# Shaping a minibinder for structural protein P5

The target is structural protein P5 from an uncultured Alistipes species, and the sequence used here may be just one domain of it. Its site is a mostly helical surface where a hydrophobic patch is bordered by charged side chains and a polar loop.

Target sequence: MSRGLDNRNPGNIRRSRVRYKGEVHPSSDPEFKQFRSAAWGYRAVFVVLHTYRVRHSLDTVAQMIARWAPPSENRTDLYVRFVAGACGVAEDEVLDTLDGGTMIPLVRAVSRMENGVAADAAAVLRGWELFAEDYGGSRTAAKMPSAHVRSPGGRPGACRAKNLPQGRTAVPGGAGASSRRRKPKETK

Starting minibinder, 64 residues: MILTPEEMDRIIKEVIKDDAEVSAPYSANPGSPKAQAAYPALLEQLANVILLYRRFKRERRALQ

A model of the two together, with the target as the first chain:
Amino acid sequence: MSRGLDNRNPGNIRRSRVRYKGEVHPSSDPEFKQFRSAAWGYRAVFVVLHTYRVRHSLDTVAQMIARWAPPSENRTDLYVRFVAGACGVAEDEVLDTLDGGTMIPLVRAVSRMENGVAADAAAVLRGWELFAEDYGGSRTAAKMPSAHVRSPGGRPGACRAKNLPQGRTAVPGGAGASSRRRKPKETK
Amino acid sequence: MILTPEEMDRIIKEVIKDDAEVSAPYSANPGSPKAQAAYPALLEQLANVILLYRRFKRERRALQ
Repeated sequence: MSRGLDNRNPGNIRRSRVRYKGEVHPSSDPEFKQFRSAAWGYRAVFVVLHTYRVRHSLDTVAQMIARWAPPSENRTDLYVRFVAGACGVAEDEVLDTLDGGTMIPLVRAVSRMENGVAADAAAVLRGWELFAEDYGGSRTAAKMPSAHVRSPGGRPGACRAKNLPQGRTAVPGGAGASSRRRKPKETK
Repeated sequence: MILTPEEMDRIIKEVIKDDAEVSAPYSANPGSPKAQAAYPALLEQLANVILLYRRFKRERRALQ
């Protein structure tokens, strides 16, 4: 298996002082975080990308991937092209990181690139649900026709969208920076 | 096998050309059986070249 999948860290998120829900600390890998399950690892990827948007104003595939896989180490242009193609979006299209219809395919594409194999679709979906619970999700938005719209509403993020009859997007959750140098015990 | 910069550049130019040839017809008619067959193969090729380039850069850095 790939190093990322062995760590249940399909995004290969590097060790840092930032803690994510579901993280196993300390990691047994000298460079990368570990998570209790792949679903928690995927949740962390959704959190990182959401942080890019809300804290760093990086809201397109091109911008997010340039931060995720910088040109000094990658052919970032090809990586951007791959992710945009896999998601069916333009590279410069503004994304809503609270929209599961957009972000689930995006995270699957990142996982494929990081691990060399297709993402486990169930684990990605579970990671999204965990993310949306804390950050609010567009799964309650009008664009997502699915049975989960009738769910019990046990997702904390969904409750943050109090103006559902008029609102089309969930209120953004409390976003944290993914690469903080500050030493607080931040849980994202 | 260690690639030369010229070999790596040739591989990249090939995938960019293949992308241009496959992606435009796919965008125009994504439902066609030919487009649906060709586009996943292109994405696989892109993924392989991206990973190959990462290895190439790592090997070059190790020479310094």

Binder helix 2 initially covers the patch formed by target Leu78, Tyr79, Phe82 and Met113, while helix 1 meets target Arg75 and Arg81. All structures and effects on binding here come from computed predictions of the interface, not from measurements. Each mutant is compared with the reference, meaning the best design up to that point.

## Helix 1 and the middle of helix 2

Let's talk about glutamate in place of Ser27, which is predicted to help binding. The serine, on helix 1, has no steady partner, whereas the glutamate forms a salt bridge with target Arg81. A longer, negatively charged side chain plausibly suits that arginine, and this mutant becomes the reference.

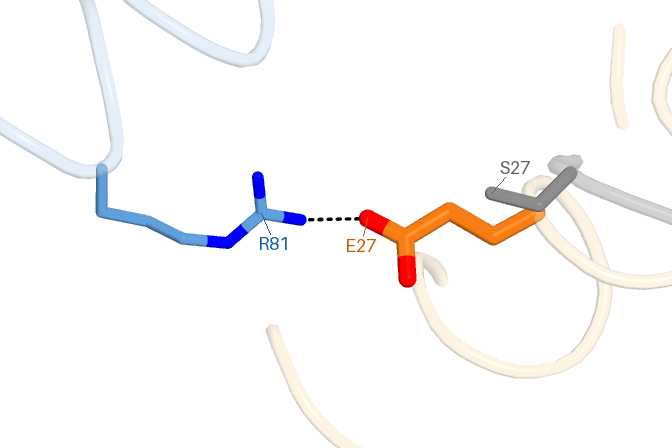
Glutamate in place of Ser27 beside target Arg81, with the old side chain in gray, the new one in orange and the target's residues in blue. Each close-up shows one of several predicted models, with close polar atoms joined by dashes; a bond that most other predictions lack is treated as absent in the text.

The binder bearing valine in place of Ile12 and arginine in place of Lys17 is predicted to perform much like the reference. Ile12 rests against target Arg75, while the shorter valine only grazes Arg75 and Leu78. Position 17 has no lasting contact either way. Binder Val15 now meets target Leu78, and binder Arg54 hydrogen-bonds to the backbone of target Met113, but neither replacement is kept.

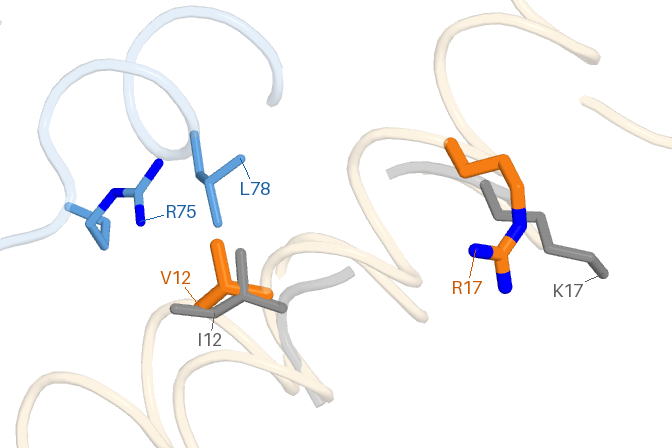
Valine in place of Ile12 and arginine in place of Lys17, with target Arg75 and Leu78.

Between the reference and the mutant with leucine in place of Ala47, the better predicted binder is the reference. This helix 2 alanine sits against target Phe82. Leucine reaches target Arg112 and Met113 as well, but the binder shifts. The likely reading is that space is limited here, so the added contacts come at the expense of the overall fit.

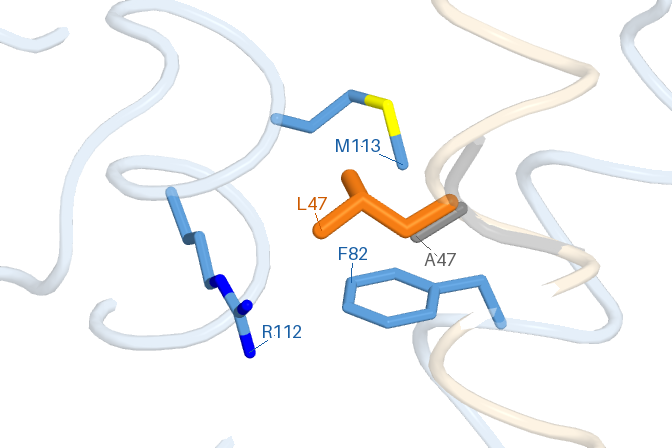
Leucine in place of Ala47 with target Phe82, Arg112 and Met113, the old binder overlaid on the new pose.

## Around Arg81 and the rim of the site

For alanine in place of Pro40, the direction of predicted binding is sharply upward. Neither residue has a steady target contact. Nearby, binder Tyr39 trades its contact with target Gly85 for a hydrogen bond to Arg81, and binder Leu46 eases away from target Phe82. Proline lacks the backbone NH used in helical hydrogen bonding, so alanine may let helix 2 settle better. The new reference carries Glu27 and Ala40.

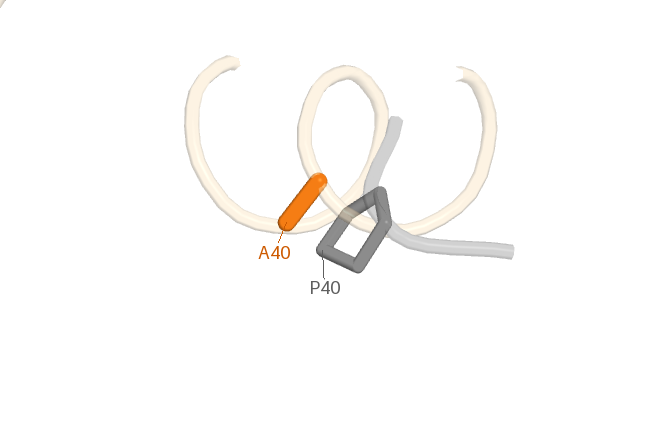
Alanine in place of Pro40, with no target residue near enough to draw.

For this binder, tyrosine in place of Ser23 is expected to hinder binding severely. The serine, on helix 1, hydrogen-bonds to target Arg81. Tyrosine instead lies against that arginine and bonds to the backbone of target Val149, while binder Ile50 loses touch with target Phe82. The ring probably takes up too much room in a spot suited to a small polar group.

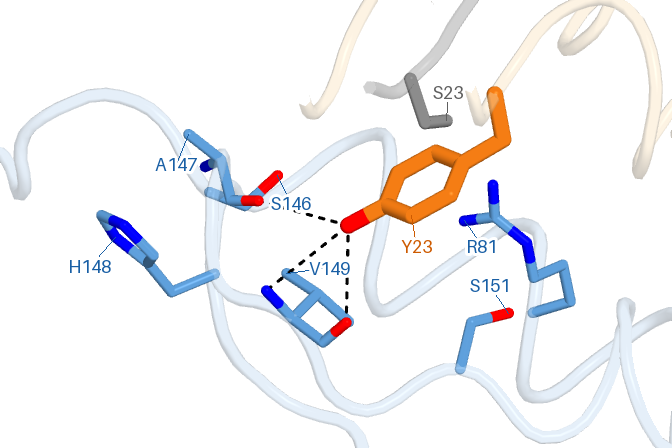
Tyrosine in place of Ser23, with target residues including Arg81, His148 and Val149.

Arginine in place of Glu27 produces about the same modelled binding as the reference. In the current reference, Glu27 lies against target Ala147 and bonds to the backbone of Ala147 and His148, rather than pairing with Arg81. Arginine finds no steady partner, so those contacts seem to be worth little. Glu27 stays.

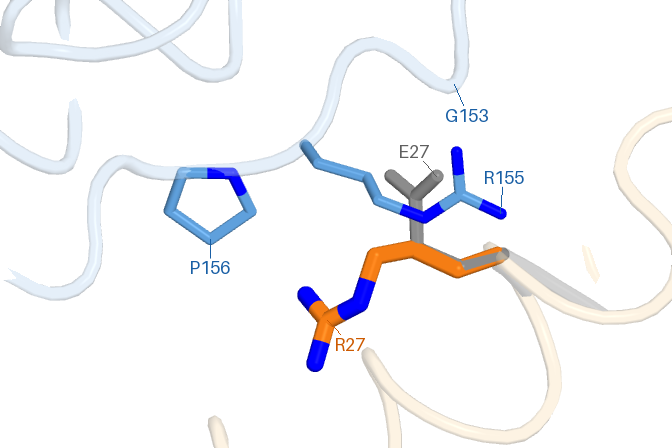
Arginine in place of Glu27 with target Gly153, Arg155 and Pro156, the old binder overlaid on the new pose.

Now take valine in place of Ile12 together with arginine in place of Glu27: predicted binding hardly changes. Val12 touches target Leu78 as well as Arg75, and Arg27 again has no partner. The binder moves, bringing its Val15 onto target Leu78 and its Tyr39 onto target Gly85. These extra contacts bring no evident net gain, and the reference stands.

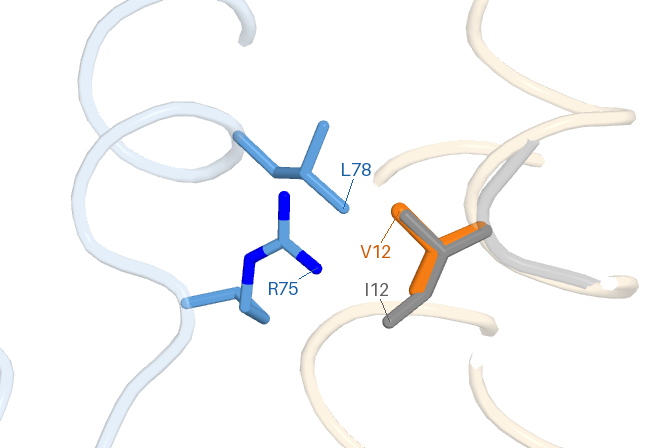
Valine in place of Ile12 with target Arg75 and Leu78, the old binder superposed on the new pose.

The mutant bearing glutamate in place of Lys34 and aspartate in place of Asn48 roughly matches the reference in predicted binding. Both lie on helix 2, where position 34 makes no steady contact before or after. Asn48 only brushes target Arg112, and aspartate turns that into a salt bridge. The cost of stripping water from the charges may offset their attraction. Neither replacement is carried forward.

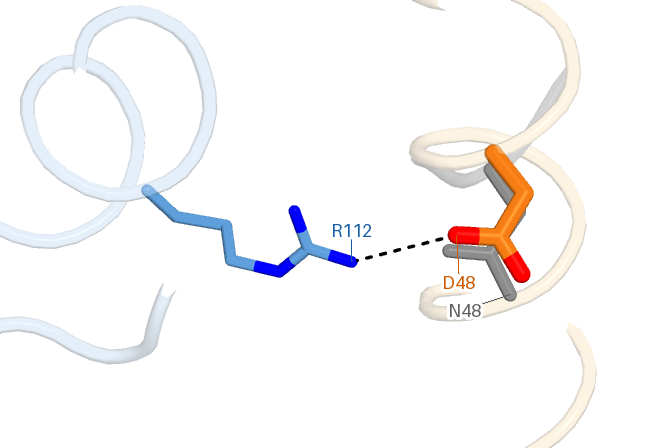
Aspartate in place of Asn48, with target Arg112.

## The binder's loop and the face over Phe82

Of the reference and the mutant with threonine in place of Pro30, the reference is by far the better predicted binder. Pro30 sits in the loop between the helices and only skims target Met144. With threonine, the binder cannot be placed reliably, so contacts do not explain the loss. Perhaps proline's rigidity helps orient the helices.

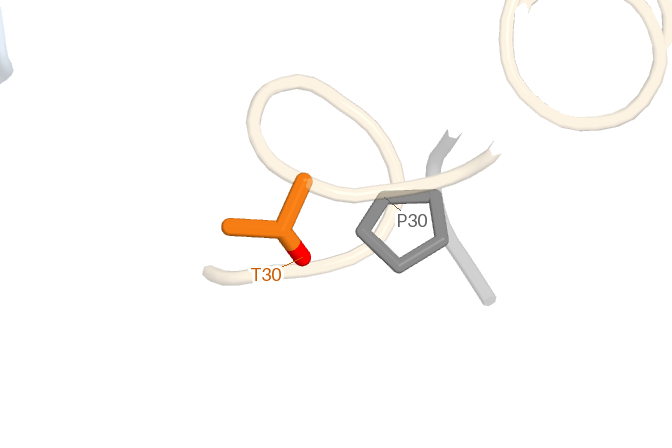
Threonine in place of Pro30, with no target residue close enough to show.

With aspartate in place of Leu43, predicted binding heads steeply downward. The leucine, on helix 2, covers target Phe82 and Gly85, and the mutant has no dependable bound arrangement. An aromatic ring beside a glycine offers a largely nonpolar surface, where burying a carboxylate is probably costly.

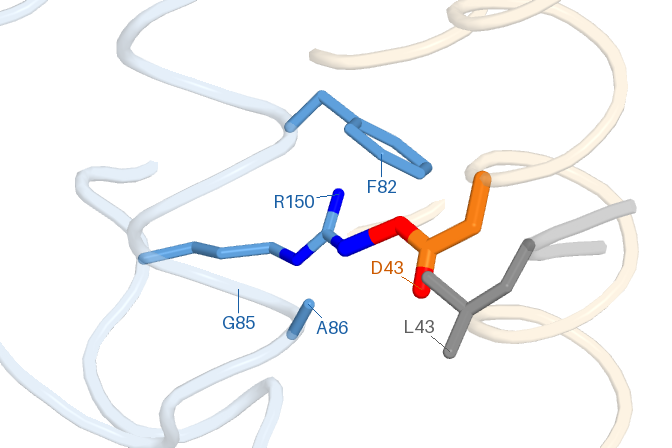
Aspartate in place of Leu43, with target Phe82, Gly85, Ala86 and Arg150.

For this binder, alanine in place of Leu43 plus phenylalanine in place of Leu51 greatly hinders computed binding. In the reference, Leu43 meets target Phe82 and Gly85, and Leu51 meets target Met113. Where the mutant sits is uncertain. Alanine might leave a gap and phenylalanine might crowd the methionine, but their effects cannot be separated.

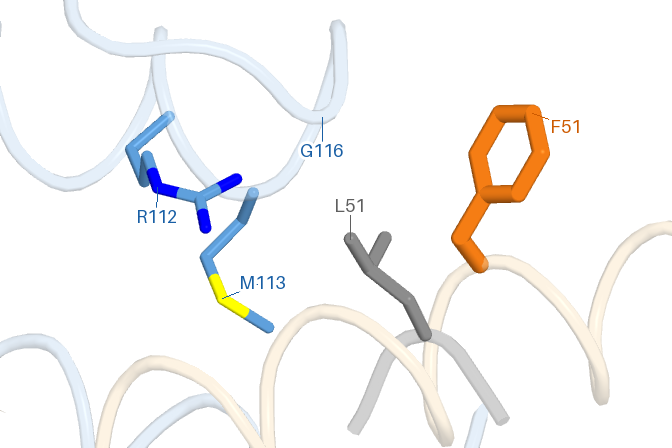
Phenylalanine in place of Leu51, with target Arg112, Met113 and Gly116.

Valine in place of Leu46 produces much looser predicted binding than the reference. Leu46 makes only glancing contact with target Leu78, Arg81 and Phe82. Valine settles against Phe82, as do binder Asp19 and Leu42, in a shifted pose. However, binder Ser23 and Tyr39 lose their hydrogen bonds to Arg81, and binder Leu43 leaves target Gly85. The longer leucine may act as a spacer that keeps these neighbors aligned.

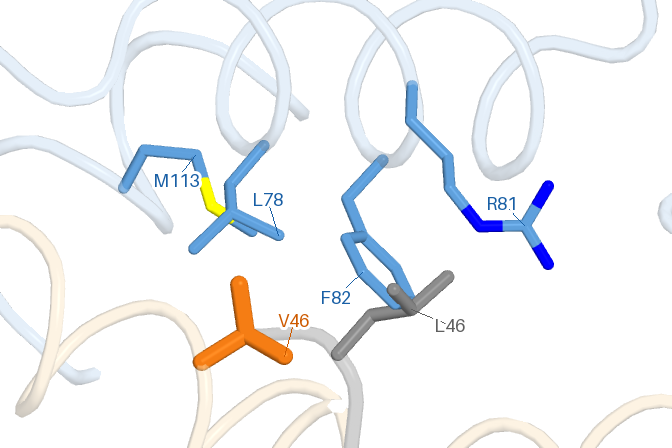
Valine in place of Leu46, with target Leu78, Arg81, Phe82 and Met113.

## The surface around Leu78

Let's look at valine in place of Ile12 combined with threonine in place of Ile50, a pair predicted to help binding. Position 12 moves from target Arg75 to Leu78. Ile50 spans target Leu78, Tyr79, Phe82 and Met113, whereas the smaller threonine keeps just Tyr79 and Met113. As the binder resettles, its Val15 reaches Leu78 and its Leu46 closes onto Arg81 and Phe82.

Trimming both side chains may let the helices seat better. Earlier Val12 mutants show no gain, which hints at a role for Thr50, but threonine is never tried alone. Both replacements join the reference.

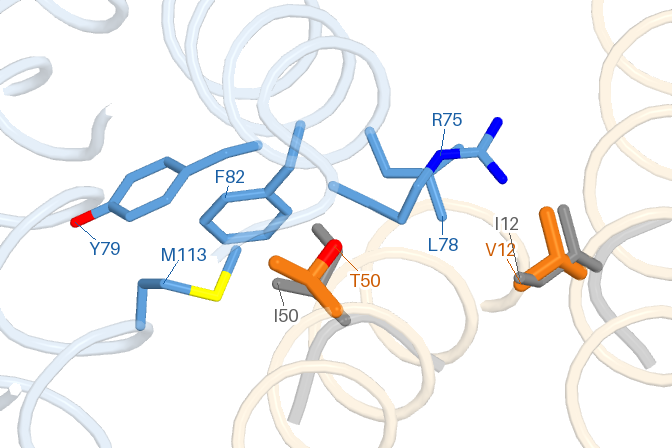
Threonine in place of Ile50 and valine in place of Ile12, with target Arg75, Leu78, Tyr79, Phe82 and Met113.

The binder bearing glutamine in place of Val12 is predicted to underperform this reference. Glutamine gives up valine's contact with target Leu78 to lie along target Arg75 and hydrogen-bond to it, and the pose changes. The polar contact seems a poor exchange for hydrophobic cover on the leucine.

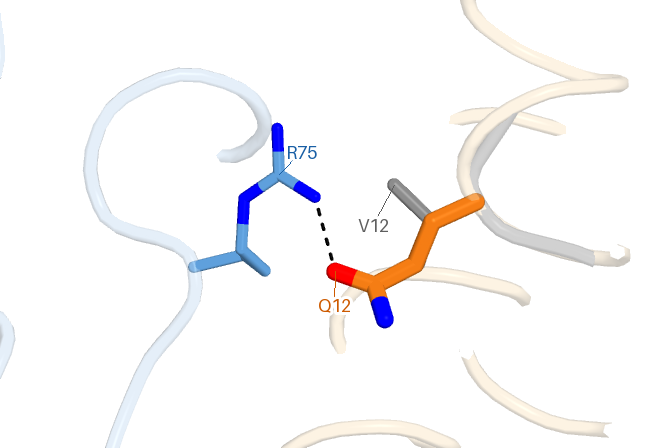
Glutamine in place of Val12 with target Arg75, the old binder overlaid on the new pose.

Between the reference and the mutant with isoleucine in place of Val15, neither is clearly the better predicted binder. Both side chains reach from helix 1 to target Leu78. The extra carbon appears to fit without adding anything, so Val15 remains.

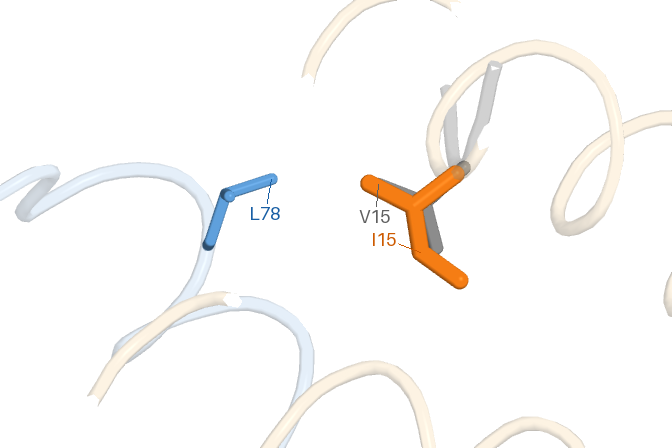
Isoleucine in place of Val15, with target Leu78.

## Along helix 2 toward the target's polar loop

For glycine in place of Leu43, the predicted direction is strongly downward. Leucine's cover of target Phe82 and Gly85 dwindles to a faint touch on Phe82, the binder shifts, and its Tyr39 loses the hydrogen bond to target Arg81. Glycine removes the hydrophobic side chain and also tends to destabilize helices, and both effects may contribute.

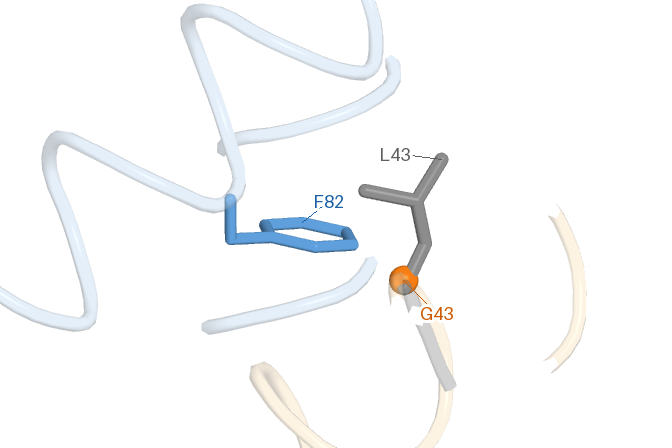
Glycine in place of Leu43 with target Phe82, the old binder superposed on the new pose.

In this binder, isoleucine in place of Leu43 with glutamine in place of Glu44 is expected to hinder binding. In an altered pose, isoleucine keeps target Phe82 and Gly85 and adds Ala86, while glutamine forms a hydrogen bond to target Arg112 where glutamate has a salt bridge. The different branching, the lost charge or both could be responsible.

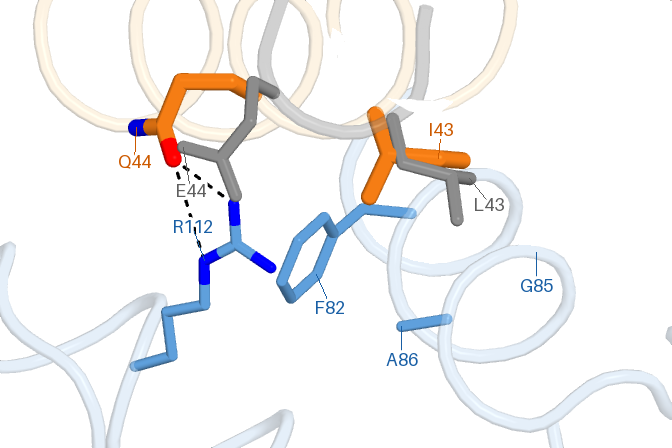
Isoleucine in place of Leu43 and glutamine in place of Glu44, with target Phe82, Gly85, Ala86 and Arg112.

Tryptophan in place of Tyr53 produces modelled binding about equivalent to the reference. Tyrosine lies against target loop residues Asn74 and Arg75, and the larger ring extends to Glu73. The binder also moves, separating its Leu46 from target Phe82. Gain and loss may cancel, and Tyr53 is retained.

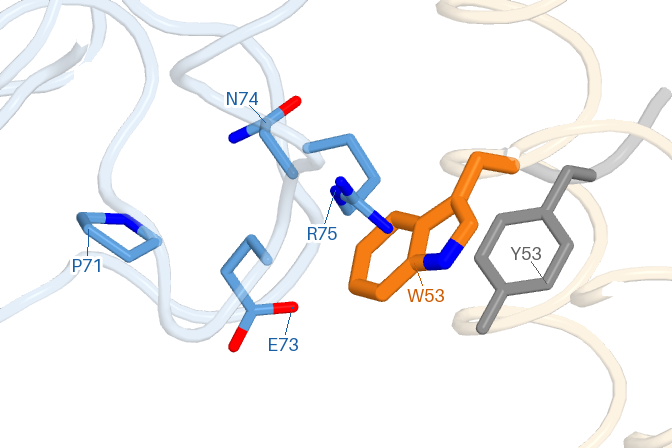
Tryptophan in place of Tyr53, with target Pro71, Glu73, Asn74 and Arg75.

## The whole interface

The best design carries Val12, Glu27, Ala40 and Thr50. It is predicted to bind far better than the starting minibinder, and its interface is modelled with confidence.

Final sequence: MILTPEEMDRIVKEVIKDDAEVSAPYEANPGSPKAQAAYAALLEQLANVTLLYRRFKRERRALQ

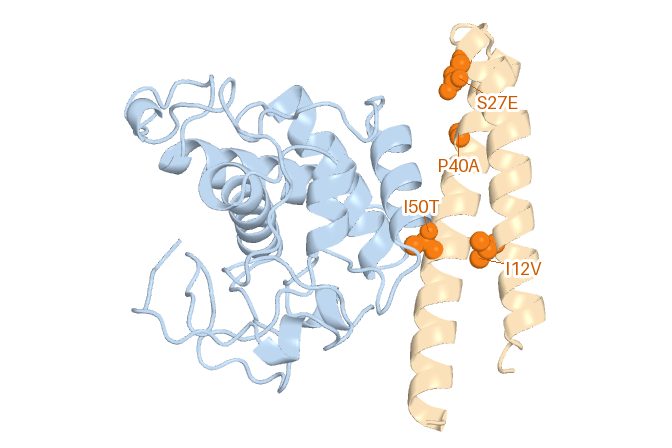
The final complex, with the target in pale blue, the binder in pale orange and side chains that differ from the start as orange spheres.

The predictions favor a closely fitted, mostly hydrophobic center. Binder Val12, Val15 and Ile16 gather around target Leu78, and binder Leu43, Leu46 and Ala47 cover target Phe82. Binder Thr50 and Leu51 meet target Met113, with the threonine also touching Tyr79. Size matters: leucine is preferred at 43 and 46 and a small residue at 47, while 15 accepts valine or isoleucine.

Around that center, the favored design supplies polar partners. Binder Asp19, Ser23 and Tyr39 engage target Arg81, and binder Glu44 pairs with target Arg112. Binder Arg54 reaches target Asn74 and Glu114, binder Arg61 pairs with target Glu73, and either tyrosine or tryptophan at 53 can lie along the target's loop. Of these, positions 19, 39, 54 and 61 are never varied, so their importance is inferred from the structure alone.

The predictions also favor proline at loop position 30 and alanine at helical position 40. They argue against bulk at 23 or 47, aspartate or glycine at 43, valine at 46 and glutamine at 12, even where the replacement makes new contacts of its own.